# Antibody Fv Design Against an HTH psq-Type Domain-Containing Protein

The target was an HTH psq-type domain-containing protein from Bacteria candidate phyla.

Target sequence: MMKRISKEIRDEVLTKIRSGAKVKEVADLYGISDKSVYSWLSAEISPEGISQLKYNKLKKENDELKRIIGLLTLDLSRGKK

Starting Fv, numbered sequentially along each chain: VH: QVQLVQSGAEVKKPGSSVKVSCKASGGSINDARYSWVRQAPGQGLEWMGWITHKVGNTNYAQKFQGRVIITADESSNTAYMELNSLKSEDTAVYYCAKRELPLSTSSSDSSYKLKEIWGQGTMVTVSS VL: DIVLTQTPLSLPVSLGDQASISCRSSQSLLDSEGDNALHWYLQKPGQSPKLLIYKASNRASGVPDRFSGSGSGTDFTLKISRVEAEDLGVYFCSQSYSSSRLTFGAGTKLELK

Predicted starting complex, target first:
């Protein structure tokens, strides 16, 4: 049975996630279920907070796609010579 | 440089219990996750469970639930694994392994590399 | 439980060869955050296991860059670009997709011809 997690541990975990750490990695190392961490994120979320999590994920995906497009575009430019 | 030193080999009879210790030479038990893994002779690796003492949580493999107790003692900087109701199938080398909890920059820093330290192993032989 | 199937079970090599070891999972190990919960360990004769690669492709601390991991979902590969004598031993893949049901592959023995 999982023991009740102190507010201090919860705050520490959430701070690491807000700084960019992956939920599964932090949850596994702290011995806390992924469900509990996502539940804490949902409970603390204002409308801006929910939007921010989704925004950060989409921004990371978008930035990676832009990087890939940049590399492919450079390759095509070199190939046309 | 941190080392994990485990207690010595043990010979046990079926039905008895064993408690293996794993002492860290440095760091704090509150700053790490300790895992227990066993390996029967000529066999592969089998995860038993872990403890994150800072949180006070343990996680046990379902196979060992009810027979294994994983604990930690901060004052001695030692993790323990106790396995009860021993059977001949429990003959194995028992390992502890340590991972440090991430610092604020660890998981997002591209230069960060995960470190995991293993103890030397403890042979437990269960025979009548 | 998630079954990890390693091939080959024995891999004879000469020093300096490139080596390639496969691990196939009975289900996808790709999590909702885009990481594969697949890891590689080396156990040298008479020693405890040592973590080499975590999350499919990340080298652990102190692991030489001749070790590389690749793959996603169900199929994963560990490569050693130039085998050295210290690389001999048994290689295990492991998964942490299910945090309470971690499992290991049966191992691949890397040995001299």
């Amino acid at each position: 049975m999982m023991k009740r997690i102190s507010k201090e541990i919860r705050d520490e975990v959430l701070t690491k996630i807000r700084s960019g750490a992956k939920v599964k990695e932090v949850a596994d190392l702290y011995g806390i279920s992924d469900k509990s961490v996502y539940s804490w994120l949902s409970a603390e979320i204002s409308p801006e907070g929910i939007s921010q999590l989704k925004y950060n994920k989409l921004k990371k995906e978008n930035d990676e796609l832009k990087r890939i497009i940049g590399l492919l575009t450079l390759d095509l430019s070199r190939g046309k010579k | 440089q941190v080392q994990l030193v485990q207690s010595g080999a043990e010979v046990k009879k079926p039905g008895s219990s064993v408690k293996v210790s794993c002492k860290a030479s440095g760091g704090s038990i509150n700053d790490a996750r300790y895992s227990w893994v066993r390996q029967a002779p000529g066999q592969g690796l089998e995860w038993m469970g872990w403890i994150t003492h800072k949180v006070g949580n343990t996680n046990y493999a379902q196979k060992f639930q009810g027979r294994v107790i994983i604990t930690a003692d901060e004052s001695s900087n030692t993790a323990y694994m106790e396995l009860n109701s021993l059977k001949s199938e429990d003959t194995a080398v028992y390992y502890c392994a340590k991972r440090e909890l991430p610092l604020s920059t660890s998981s997002s820093d591209s230069s960060y590399k995960l470190k995991e330290i293993w103890g030397q192993g403890t042979m437990v032989t269960v025979s009548s | 439980d998630i079954v990890l199937t390693q091939t080959p079970l024995s891999l004879p090599v000469s020093l300096g060869d490139q080596a390639s070891i496969s691990c196939r999972s009975s289900q996808s190990l790709l999590d909702s955050e885009g990481d594969n919960a697949l890891h590689w360990y080396l156990q040298k004769p008479g020693q405890s296991p040592k973590l080499l690669i975590y999350k499919a492709s990340n080298r652990a601390s102190g692991v030489p860059d001749r070790f590389s991991g690749s793959g996603s979902g169900t199929d994963f590969t560990l490569k050693i670009s130039r085998v050295e004598a210290e690389d001999l031993g048994v290689y295990f893949c492991s998964q942490s997709y299910s945090s309470s049901r971690l499992t290991f592959g049966a191992g691949t023995k890397l040995e001299l011809k």

All structures and effects described here were computed, and none carries experimental confirmation.

## 1. VH V55I

VH Val55, in CDR-H2, rested against target Ile9, Tyr30 and Ile32. Its substitution with isoleucine weakened predicted affinity, and the starting design remained the incumbent. Ile55 reached target Ile5 but left Ile32, while VH Thr52 moved its hydrogen bond from the backbone of target Leu29 to that of Tyr30. The extra methylene probably displaced the loop on this hydrophobic patch.

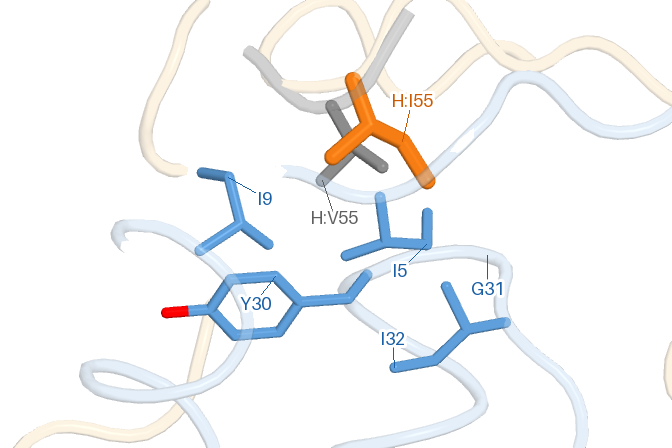
VH V55I beside target Ile5, Ile9, Tyr30 and Ile32, with the old side chain in gray, the new in orange and target residues in blue. The close-ups each come from a single predicted structure, whose polar contacts are dashed; only those that persist from model to model count as bonds in the text.

## 2. VH S107Y and VL E33W

VH Ser107 grazed target Lys22 and Glu25, while VL Glu33 lay against target Lys22 and Val23 and hydrogen-bonded to the backbone of Val23 and Lys24. Relative to the incumbent, modelled binding deteriorated sharply. No reliable complex emerged. Tryptophan could not have accepted backbone hydrogen bonds as a carboxylate does, although either aromatic ring may have been responsible.

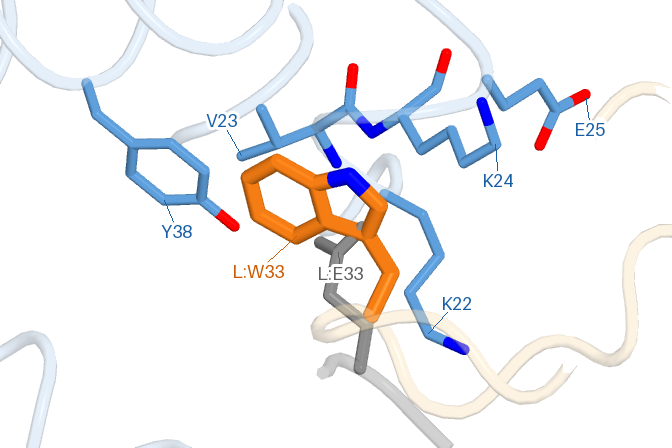
VL E33W, superimposed on the earlier pose, near target Lys22, Val23, Lys24 and Glu25.

## 3. VH W50T and N57M

In CDR-H2, Trp50 lightly touched target Asp28 and Gly31, and Asn57 hydrogen-bonded to the Gly31 backbone. Predicted affinity following the two substitutions decreased greatly. The binder's placement became uncertain, perhaps through loss of the asparagine amide, the supporting bulk of tryptophan, or both.

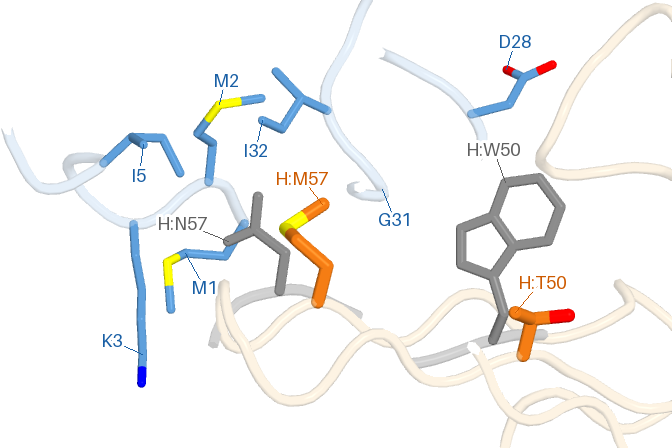
VH W50T and N57M with target residues including Asp28, Gly31 and Ile32.

## 4. VH T52H and N59L

VH Thr52 hydrogen-bonded to the backbone of target Leu29 and contacted Tyr30, whereas VH Asn59 had no consistent partner. The computed verdict on this pair was strongly unfavorable. No dependable pose was found. Histidine may have been too large for the threonine site, but its effect could not be separated from that of N59L.

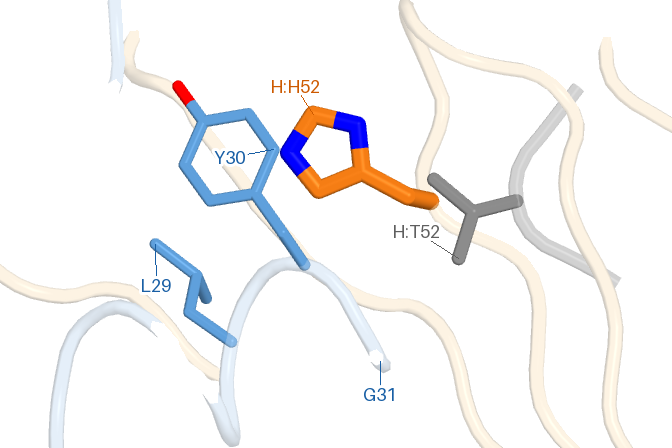
VH T52H beside target Leu29, Tyr30 and Gly31.

## 5. VH R99V

VH Arg99, in CDR-H3, leaned against target Leu29. Expected affinity after R99V was essentially unchanged, and the incumbent stood. Valine kept the contact, suggesting that aliphatic surface sufficed here at this stage.

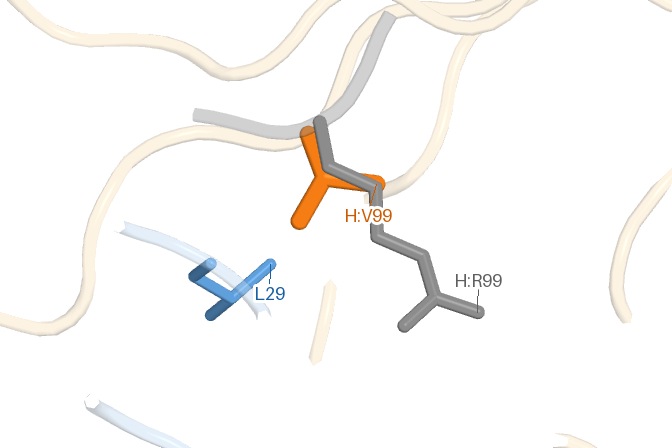
VH R99V beside target Leu29.

## 6. VH L101F

VH Leu101 nestled against target Leu29 and Tyr30. Phenylalanine in its place weakened predicted affinity. The ring contacted target Asp28 and Leu29 but left Tyr30, and VH Arg33 and Thr52 lost their interactions with Leu29. The rigid ring apparently fitted less well than leucine, despite new CDR-H2 contacts nearby.

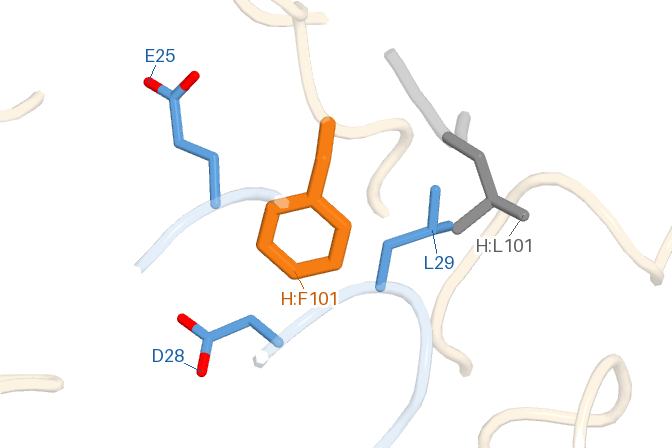
VH L101F near target Glu25, Asp28 and Leu29, with the old binder superimposed on the new pose.

## 7. VL S32N

VL Ser32, in CDR-L1, only brushed target Tyr38. With asparagine there, modelled binding persisted at about the incumbent's level, and the substitution was not retained. The contact remained marginal, as might be expected of a polar exchange at the rim.

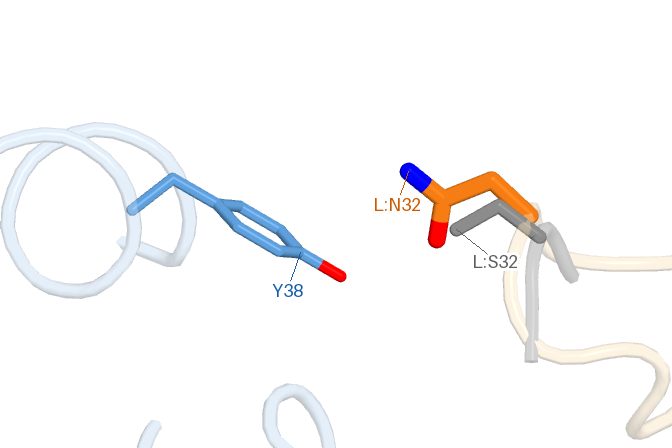
VL S32N beside target Tyr38.

## 8. VH G56R and R99T

VH Gly56 skimmed target Lys3, and VH Arg99 contacted target Leu29. Predicted affinity following these substitutions fell far below the incumbent's. The complex could not be modelled with confidence. Arginine at 56 may have strained the loop or repelled the target's basic N-terminal segment, but threonine at 99 was not tested alone.

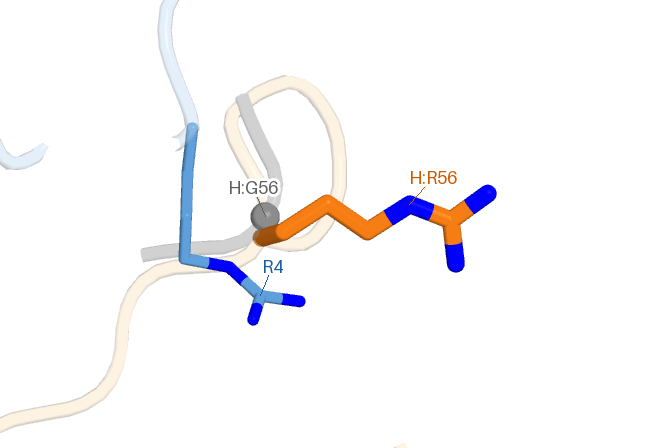
VH G56R near target Arg4.

## 9. VL E33D

VL Glu33 contacted target Lys22 and Val23 and bound the backbone of Val23 and Lys24. The computed verdict on E33D was neutral, leaving the incumbent in place. Aspartate preserved those hydrogen bonds and also reached the target Glu25 backbone. Either carboxylate seemed to suit this helix start, where backbone amides are typically exposed.

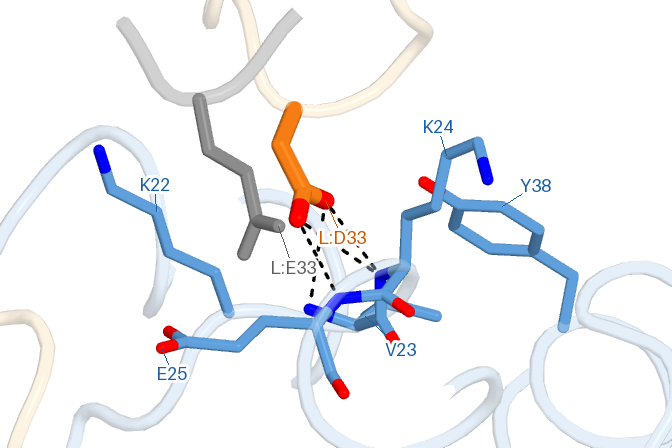
VL E33D beside target Lys22, Val23, Lys24 and Glu25.

## 10. VH S108Y

VH Ser108, in CDR-H3, made no lasting contact with the target. Expected affinity after S108Y was about the same, and serine was kept. Tyrosine settled against target Lys22, but this contact with a flexible side chain apparently added little.

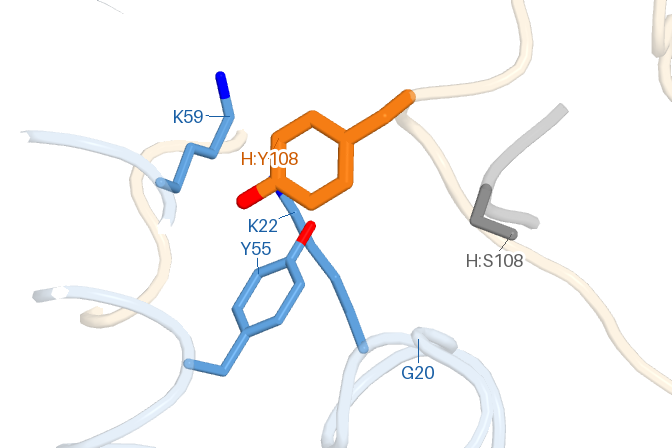
VH S108Y near target Gly20 and Lys22, with the old binder superimposed on the new pose.

## 11. VH R33Q

VH Arg33, in CDR-H1, lay against target Leu29. Glutamine at this position improved predicted affinity, and the variant became the incumbent. Gln33 kept the contact and added hydrogen bonds to the backbone of target Asp28 and Leu29, while VH Trp50 closed onto target Gly31. The shorter amide side chain was probably better placed to reach the free carbonyls at this helix end.

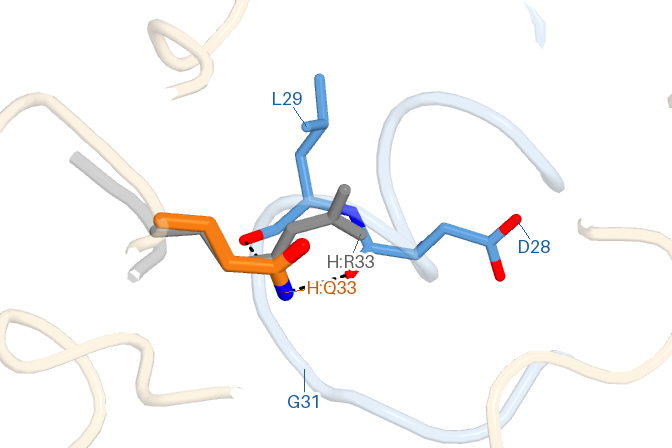
VH R33Q beside target Asp28, Leu29 and Gly31.

## 12. VH T52L

VH Thr52 linked to the backbone of target Leu29 and touched Tyr30. Relative to the incumbent, T52L caused modelled binding to deteriorate severely. No credible pose remained. Leucine removed the hydroxyl and added bulk, and the result, consistent with trial 4, suggested that this site needed a small hydrogen-bonding residue.

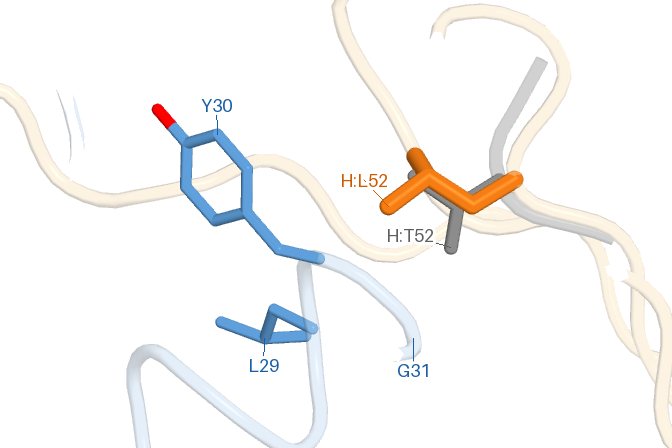
VH T52L, superimposed on the earlier pose, near target Leu29, Tyr30 and Gly31.

## 13. VH Y112W and L114R

In CDR-H3, Tyr112 contacted and hydrogen-bonded to target Glu25, while Leu114 had no regular target partner. Predicted affinity following the paired substitutions increased, and both passed into the new incumbent. Trp112 lay against Glu25 and bonded to it through its own backbone, whereas Arg114 made no steady contact. Glu25 exchanged its salt bridge with VL Lys55 for one with VH Arg99 and gained contact with VH Pro102, and VH Ser104 met target Lys16. The gain plausibly came from CDR-H3 reseating around Glu25, though neither substitution could be credited alone.

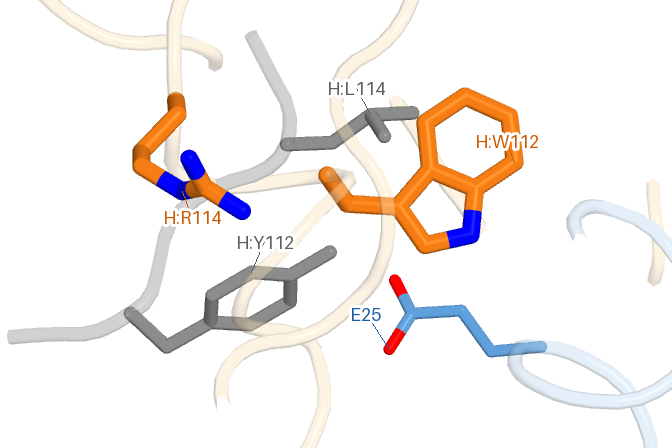
VH Y112W and L114R with target Glu25, the old binder being superimposed on the new pose.

## 14. VH S106I and S107G

Both CDR-H3 serines grazed target Ser19 and Gly20, and Ser106 also brushed Ala21. The computed verdict on the pair was unfavorable, so neither was retained. Ile106 kept only a faint contact with Ser19, and Gly107 had no steady one. VH Pro102 lost contact with target Glu25 and Val26, as did VH Ser104 with target Lys16, suggesting that the serines had helped to shape the loop.

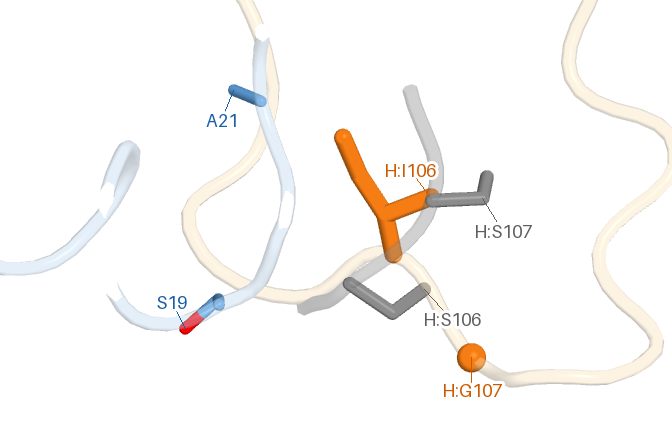
VH S106I and S107G near target Ser19 and Ala21.

## 15. VH S104V and VL E33D

VH Ser104 contacted target Lys16 and bonded through its backbone to target Ser19, while VL Glu33 held the backbone of target Val23 and Lys24. Expected affinity after these substitutions was reduced, and the incumbent stood. Asp33 retained the hydrogen bonds, but Val104 disengaged, and the backbones of VH Asp109 and Ser110 released target Glu25. Valine was the likelier cause, although E33D had proved neutral only in an earlier background.

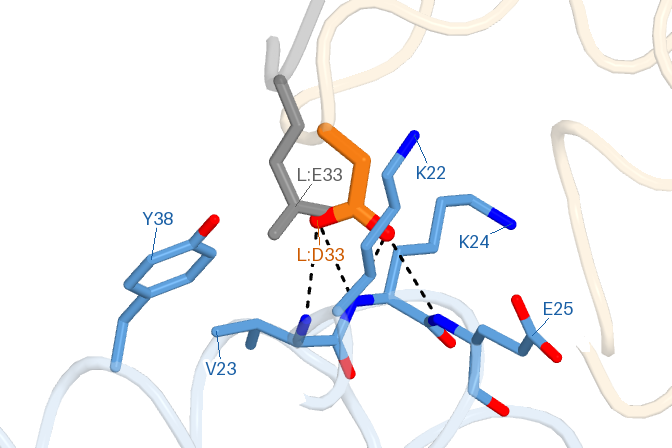
VL E33D beside target Lys22, Val23, Lys24 and Glu25.

## Final design and the target's preferences

The best design, from trial 13, carried VH R33Q, Y112W and L114R. Its interface was modelled with confidence, and its predicted binding was far better than that of the starting design.

Final sequence: VH: QVQLVQSGAEVKKPGSSVKVSCKASGGSINDAQYSWVRQAPGQGLEWMGWITHKVGNTNYAQKFQGRVIITADESSNTAYMELNSLKSEDTAVYYCAKRELPLSTSSSDSSWKRKEIWGQGTMVTVSS VL: DIVLTQTPLSLPVSLGDQASISCRSSQSLLDSEGDNALHWYLQKPGQSPKLLIYKASNRASGVPDRFSGSGSGTDFTLKISRVEAEDLGVYFCSQSYSSSRLTFGAGTKLELK

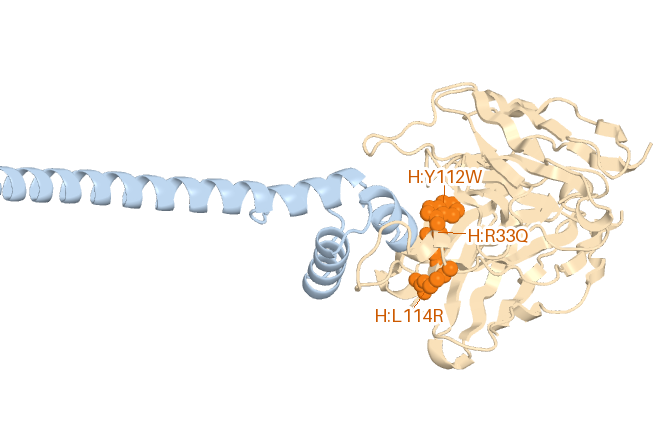
The final complex, with the target in pale blue, the binder in pale orange and the side chains that differ from the start as orange spheres.

Around target Asp28 to Gly31, the predictions favored compact hydrogen-bonding side chains: glutamine at VH 33 and threonine at VH 52, with Asn57 alongside. On the hydrophobic surface of target Ile9, Leu29, Tyr30 and Ile32, they favored the modest aliphatic residues VH Val55 and Leu101 over larger ones. VH Lys54 paired with target Glu12 nearby.

At target Lys22 to Lys24, the modelled interface used acidic CDR-L1 residues, with a carboxylate at VL 33 and a salt bridge from VL Asp35. Target Glu25 was best accommodated by VH Arg99 and the CDR-H3 backbone from Asp109 to Trp112, in the presence of the Y112W and L114R pair.

The predictions argued against added bulk at VH 52, 55 and 101 and, less certainly, against replacing the serines at VH 104, 106 and 107. Substitutions at the rim, at VL 32 and VH 108, brought no clear computed benefit.